A nanobody against an XRE family transcriptional regulator

The surface this nanobody covers takes in the target's N-terminal tail, two helical stretches and the loop leading into the later one. The target is an XRE family transcriptional regulator from unclassified Caudoviricetes.

Target sequence: MKLMSVGELLKDGYLEPSGMSLNELASKLEVSPSSLSRVITGKSVLTVEMAIKLESVWPRKAYTWLHHQLKHQLQEVGYYD

Starting nanobody: QVKLEESGGGLVQAGRSLRLSCAASEHLDSLESMGWFRQAPGKERESVAVIDIPLDSPSYADSVKGRFTISRDNAKKTLYLQMNSLKPEDTAVYYCAALGKYSGSKWSWGQGTQVTVSS

Structure prediction before any mutation:
């Protein structure tokens, strides 16, 4: 089974259930909407800085976001635990 | 797709404790996250406590820190919420929720259990 990307996790697990728009989240994170959109679509990685900023919106800790991203990135290149 | 069933709610005096249970239909290690959420009348549903399953890492809302403890028993496929020092403002319907780790996953929700804290 294919793990969620960190972008899918953010979009489907948090943003959509919250009812917040992408623009509202970008404003709360103090990032541009295009920067956030690229992370959600997998065109950019979730940075440490952005992961820390997510703690201001949801109680999920930054390192759990980054750990999930790492697991997905490894799976994408054929590494399996 | 995981099915969740909460139990342990009830009427309790302020300052007392309750323990909520949430039975899951599958092994917890297949999940990304589990948590407890609550909704008081006229308010939006809010996160109470969430646990990252792979790292066994809990997080708590500020309003419950030091009073509530999330835990789990993998053998019983059960998530717990120990609620100590209950206050009337903790009165709400409490929901267990779980998020799978694979593409296409969405939060699954139990039907909820009522917790009422009297002064």
């Amino acid at each position: 089974m294919k793990l969620m990307s960190v972008g899918e996790l953010l979009k489907d697990g948090y943003l959509e259930p919250s009812g917040m728009s992408l623009n509202e989240l970008a404003s709360k994170l103090e990032v541009s909407p295009s920067s956030l959109s690229r992370v959600i679509t997998g065109k950019s990685v979730l940075t440490v800085e952005m992961a820390i900023k997510l703690e201001s919106v949801w109680p999920r800790k930054a390192y759990t976001w980054l750990h999930h991203q790492l697991k997905h990135q490894l799976q994408e290149v054929g590494y399996y635990d | 797709q995981v099915k969740l069933e909460e139990s342990g709610g009830g009427l309790v005096q302020a300052g007392r404790s309750l323990r909520l249970s949430c039975a899951a239909s599958e092994h917890l290690d297949s999940l990304e996250s589990m948590g407890w959420f609550r909704q008081a009348p006229g308010k939006e549903r809010e996160s109470v406590a969430v646990i990252d399953i792979p790292l066994d890492s809990p997080s708590y809302a500020d309003s419950v820190k030091g009073r509530f403890t999330i835990s789990r028993d993998n053998a019983k496929k059960t998530l717990y919420l120990q609620m100590n020092s209950l206050k009337p403002e903790d009165t709400a319907v409490y929901y267990c929720a779980a998020l799978g780790k694979y593409s296409g996953s969405k939060w699954s929700w139990g039907q909820g259990t009522q917790v009422t804290v009297s002064s």

All structures and binding effects here are model predictions, and experiments might show otherwise. Residues are numbered sequentially along each chain, not by an antibody scheme.

At the start, the binder's CDR3 runs along target residues M1 to M4 and reaches the helix bearing E8, D12 and G13. CDR2 covers the target from P59 to H67, and CDR1 meets its R60 and H68. Each step applies script-chosen changes to the best design so far and is judged against it. Only improvements are carried forward.

The first step changes S to N at position 57 in CDR2, where serine lies against target Y63 and hydrogen-bonds to it. Predicted binding comes out level with the starting design. Asparagine only grazes target K61, Y63 and T64, while binder D52 settles against target R60, so the lost bond may be dispensable or compensated.

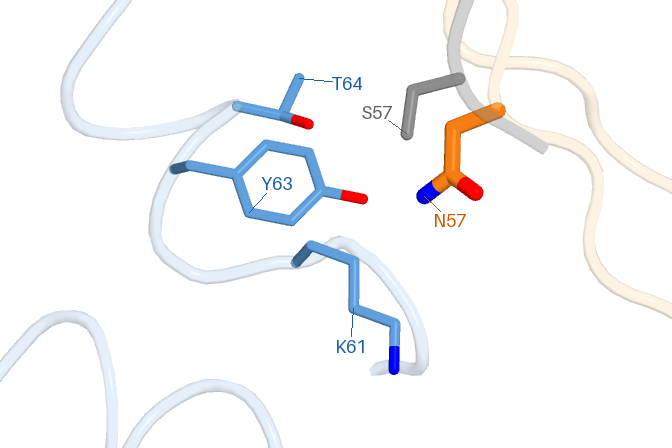
S to N at position 57 near target K61, Y63 and T64, with the old side chain gray, the new one orange and target residues blue. These views use one predicted model apiece and draw its polar contacts as dashes; some don't hold up in repeat predictions, and the text doesn't count them.

In CDR3, Y to F at position 102 comes with S to Y at position 103. The original tyrosine rests on target M1, K2 and L3, while the serine pairs backbones with target K2 and hydrogen-bonds to E8. The modelled effect is a probable impairment. The tail contacts survive, but binder Y103 lies against target E8 without bonding to it. Neither change can be blamed alone.

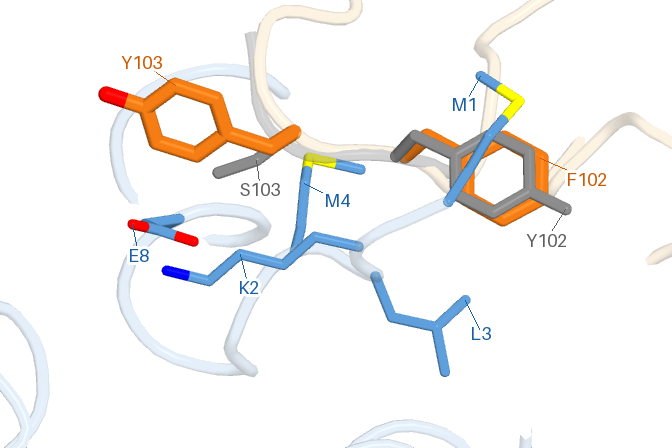
Y to F at position 102 and S to Y at position 103, with target M1 to M4 and E8.

Next, K to D at position 101 accompanies S to M at position 103. The lysine leans on target L3 and pairs backbones with M4; the serine bonds to target K2 and E8. As computed, the pair appears to compromise binding severely. Aspartate gains a salt bridge to target K71, but the E8 bond goes, as does the packing of binder E32 and L99 against target H68 and M4, respectively. These scattered losses may outweigh the bridge.

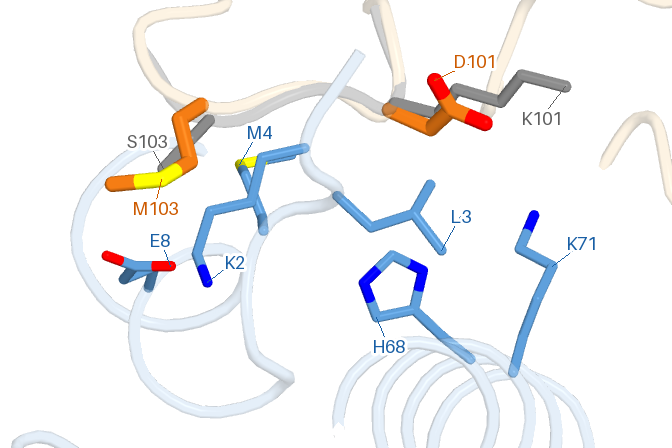
K to D at position 101 and S to M at position 103, with target K2 to M4, E8, H68 and K71.

S to G at position 59 removes a side chain that touches target P59 and hydrogen-bonds to its backbone. According to the prediction, the binder is no better or worse at holding the target. Glycine makes little contact, but binder V50 now meets target P59 and R60, and binder W107 meets target P17, perhaps making up the difference.

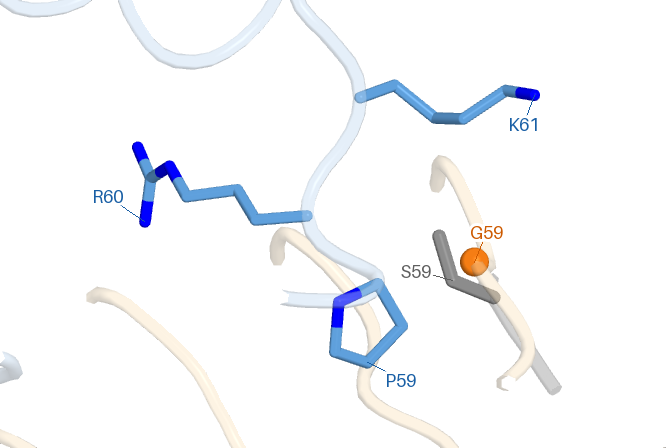
S to G at position 59, with target P59, R60 and K61.

S to G at position 103 removes the hydroxyl that bonds to target E8. The computed result is parity with the best design so far. The backbone bond to target K2 persists, though binder L99 leaves target M4. Serine's side chain seems to contribute little.

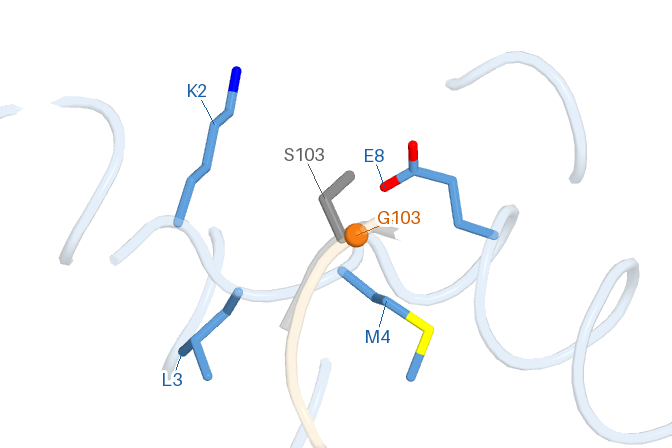
S to G at position 103, with target K2 to M4 and E8.

L to M at position 55 is paired with G to R at position 100. The leucine nestles against target Y63, T64 and H67; the glycine just brushes target M4. The prediction is a probable wash. Methionine, also hydrophobic, covers the same patch, and arginine only skims target M1 and M4, which may be why little changes.

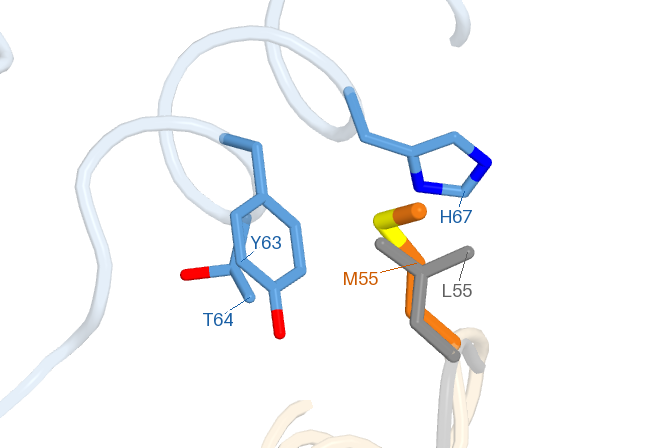
L to M at position 55, with target Y63, T64 and H67.

D to S at position 52 comes with S to P at position 57. The aspartate forms a salt bridge with target R60 and touches T64, while the serine bonds to target Y63. In the model, binding appears to suffer greatly. The bridge becomes a plain hydrogen bond, and proline hardly reaches Y63. Since losing the Y63 bond is tolerated in the first step, the missing charge or proline's rigidity is the likelier cause.

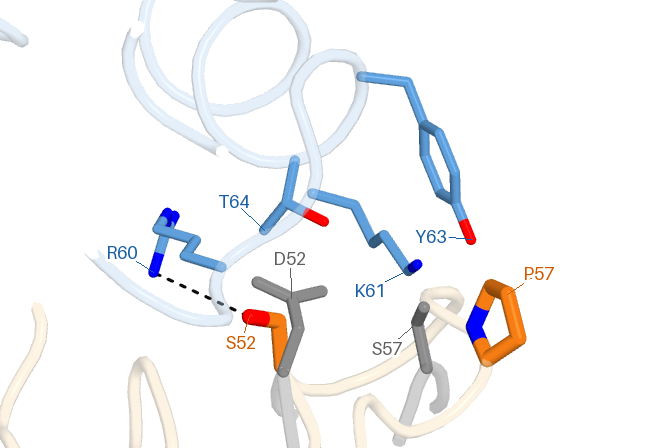
D to S at position 52 and S to P at position 57, with target R60, K61, Y63 and T64.

L to E at position 55 and S to D at position 59 replace the leucine on target Y63, T64 and H67 and the serine bonded to target P59. The binder is predicted to hold the target less well. Glutamate hydrogen-bonds to H67 but gives up the rest of the patch, aspartate touches target P59 and R60 without bonding, and binder S57 loses target Y63. Charged groups may be costly to bury here.

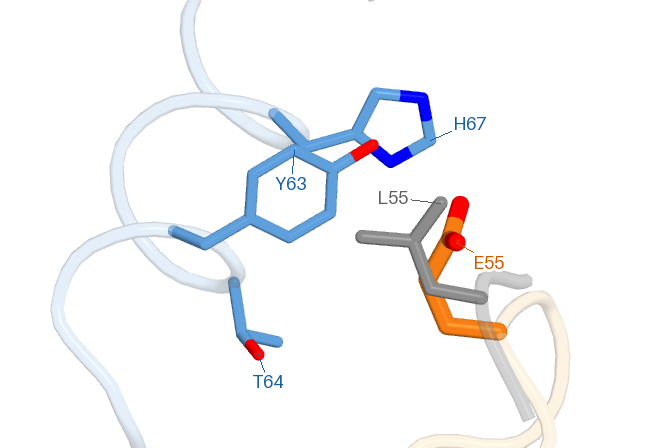
L to E at position 55, with target Y63, T64 and H67.

K to R at position 106 in CDR3 replaces a lysine that forms salt bridges with target D12 and E16. The result is a predicted gain in binding, and the change is kept. Arginine bridges only D12 but also lies against it, and binder S105 reaches target M4. The broad guanidinium group may fit this acidic spot more closely.

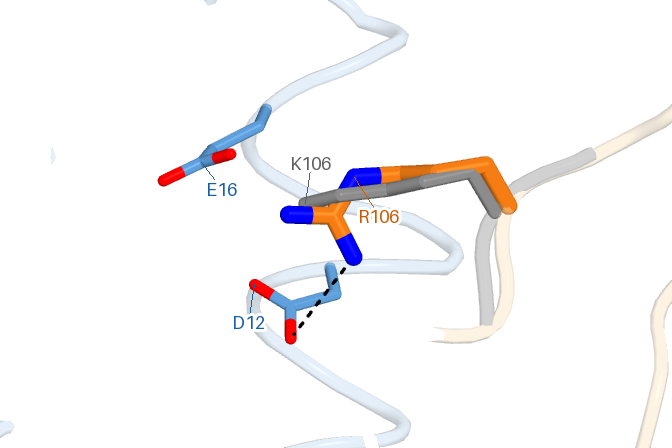
K to R at position 106, with target D12 and E16.

E to I at position 32 in CDR1 joins S to Q at position 103. The glutamate touches target L9, bridges to R60 and hydrogen-bonds to H68; the serine bonds to target K2 and E8. The modelled effect is a probable improvement, and both changes carry forward. Isoleucine rests against target R60 and H68, while glutamine keeps serine's bonds and adds packing on both partners, although binder S105 leaves target M4. Glutamine's reach may help, but the credit cannot be divided.

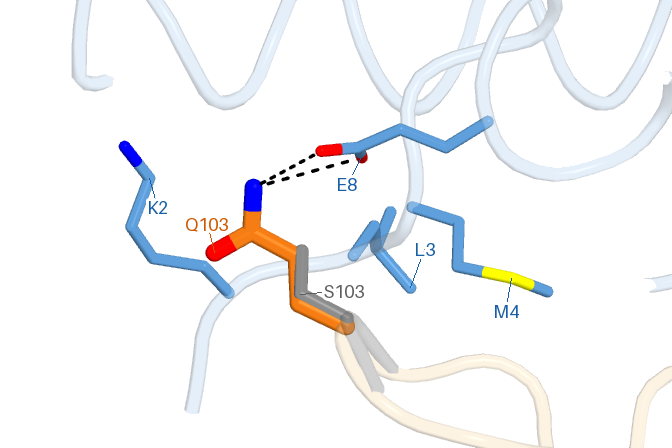
S to Q at position 103, with target K2 to M4 and E8.

S to G at position 59 returns with R to V at position 106, replacing the partners of target P59 and D12. As computed, this appears to weaken binding. Binder S47 moves against target P59, but glycine scarcely reaches it and valine finds no lasting contact. Because the glycine alone is neutral in an earlier design, the lost salt bridge is the likelier cause.

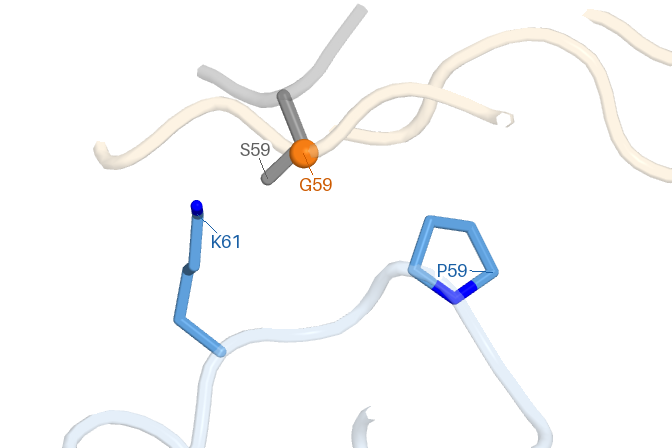
S to G at position 59, with target P59 and K61.

K to S at position 101 shortens the side chain lying on target L3. According to the prediction, the binder becomes worse at holding the target. The backbone bond to target M4 remains but the L3 contact goes, suggesting that lysine's hydrocarbon stem provides useful packing.

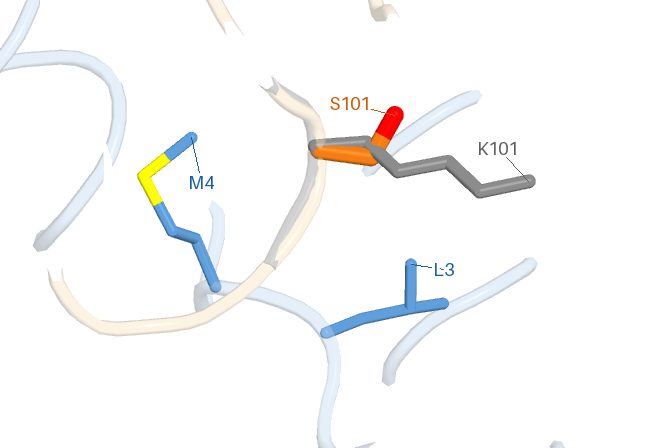
K to S at position 101, with target L3 and M4.

I to L at position 53, which has no stable target contact, is then combined with K to S at position 101, over target L3. The computed result is a loss relative to the best design so far. Leucine also stays clear of the target, and serine again keeps only the backbone bond, which could account for the loss by itself.

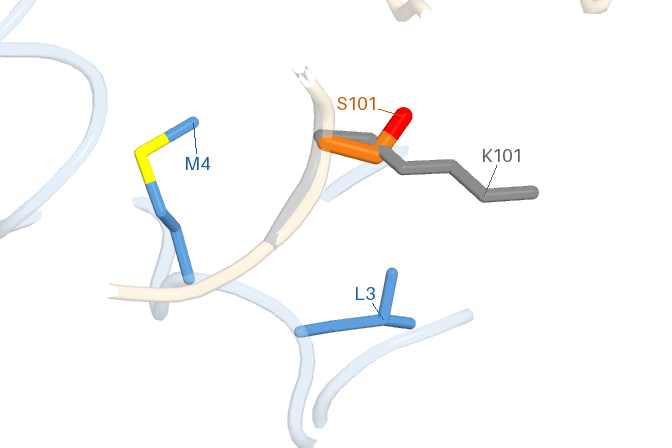
K to S at position 101 in the paired variant, with target L3 and M4.

S to F at position 33 in CDR1 enlarges a residue that by now only brushes target Y14 and R60. The prediction is a probable impairment, and a large one. The ring gains no firmer contact, and binder S59 loses its bond to target P59. Its bulk may disturb the neighbouring loops, though the contacts do not explain so large a drop.

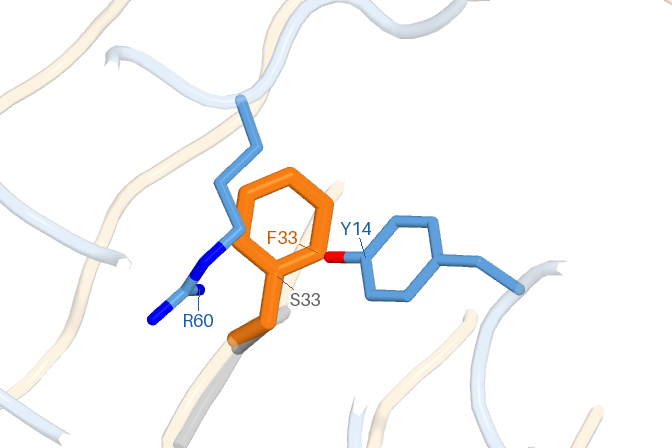
S to F at position 33, with target Y14 and R60.

I to T at position 32 replaces the side chain resting on target R60 and H68. In the model, this appears to boost binding, and it is kept. Threonine gives up that packing and hydrogen-bonds to R60. A small, neutral polar group may suit an arginine that already has a charged partner in binder D52.

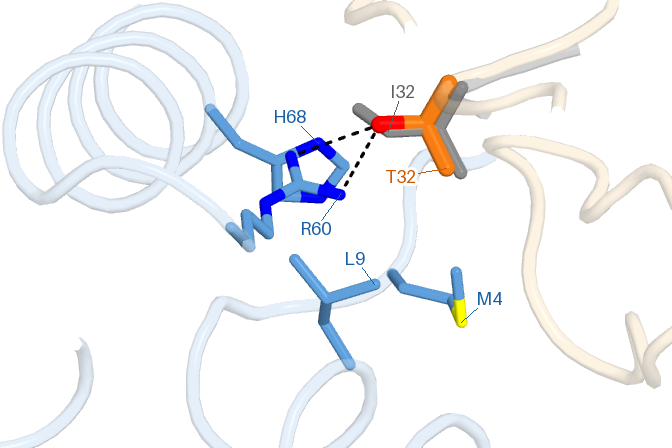
I to T at position 32, with target M4, L9, R60 and H68.

K to R at position 101 exchanges the lysine on target L3 for another long, positive residue. The binder is expected to hold the target less well. Arginine keeps both the L3 packing and the backbone bond to target M4, so the contacts leave this loss unexplained.

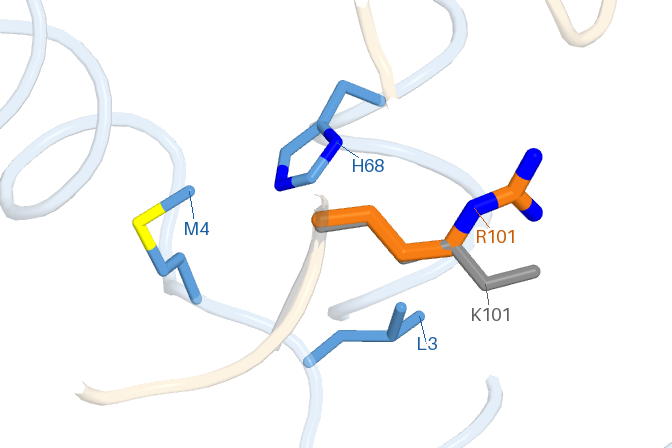
K to R at position 101, with target L3, M4 and H68.

S to G at position 33 and K to G at position 101 remove one side chain near target Y14 and R60 and another on target L3. Predicted binding falls far below the best design so far. The model cannot place this variant reliably, so its contacts are unknown. Glycines in two loops may leave the binding surface too flexible.

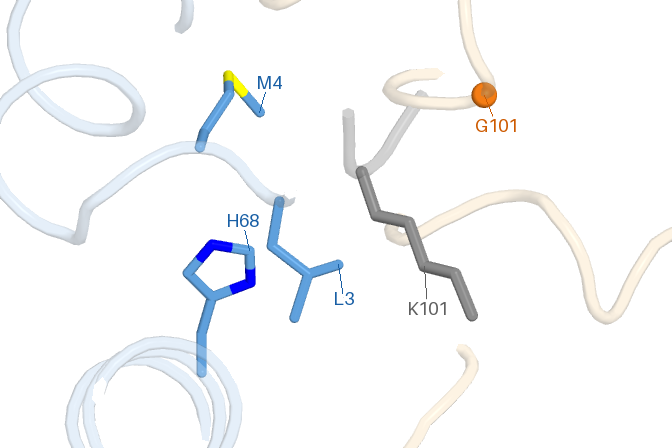
K to G at position 101, laid onto the earlier design's pose, with target L3, M4 and H68.

Q to K at position 103 replaces the glutamine that touches and bonds to target K2 and E8. The modelled effect is a probable wash, so glutamine stays. Lysine keeps the K2 contacts and forms a salt bridge with E8, apparently an even trade.

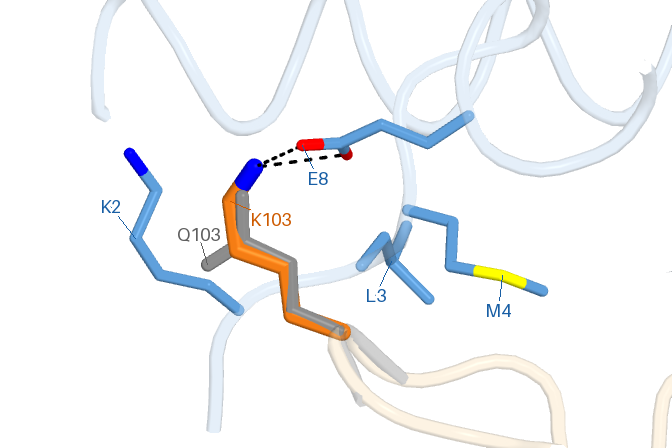
Q to K at position 103, with target K2 to M4 and E8.

The best design overall carries E to T at position 32, S to Q at position 103 and K to R at position 106. It is predicted to bind far better than the start, with a confidently modelled interface.

Final nanobody: QVKLEESGGGLVQAGRSLRLSCAASEHLDSLTSMGWFRQAPGKERESVAVIDIPLDSPSYADSVKGRFTISRDNAKKTLYLQMNSLKPEDTAVYYCAALGKYQGSRWSWGQGTQVTVSS

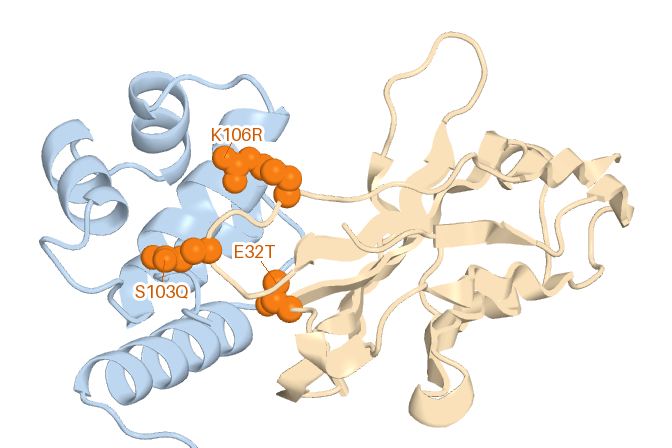
The final complex, with the target pale blue, the binder pale orange and side chains that differ from the start as orange spheres.

The predictions favor a binder whose CDR3 pairs backbones with target K2 and M4, with binder Y102 over the tail and W107 against target G13 and Y14. Position 101 prefers lysine to serine or arginine, while glutamine and lysine serve equally at 103. Arginine is favored at 106, although its bridge to target D12 is not among the final model's contacts.

Around target R60, the predictions favor threonine at binder position 32 and aspartate at 52. Position 55 suits leucine or methionine against target Y63, T64 and H67, whereas the hydrogen bonds from binder 57 and 59 each seem expendable. They disfavor a bulky ring at 33 and, on the weaker evidence of paired changes, acids at 55 and 59, serine at 52 with proline at 57, valine at 106, and glycines at 33 and 101.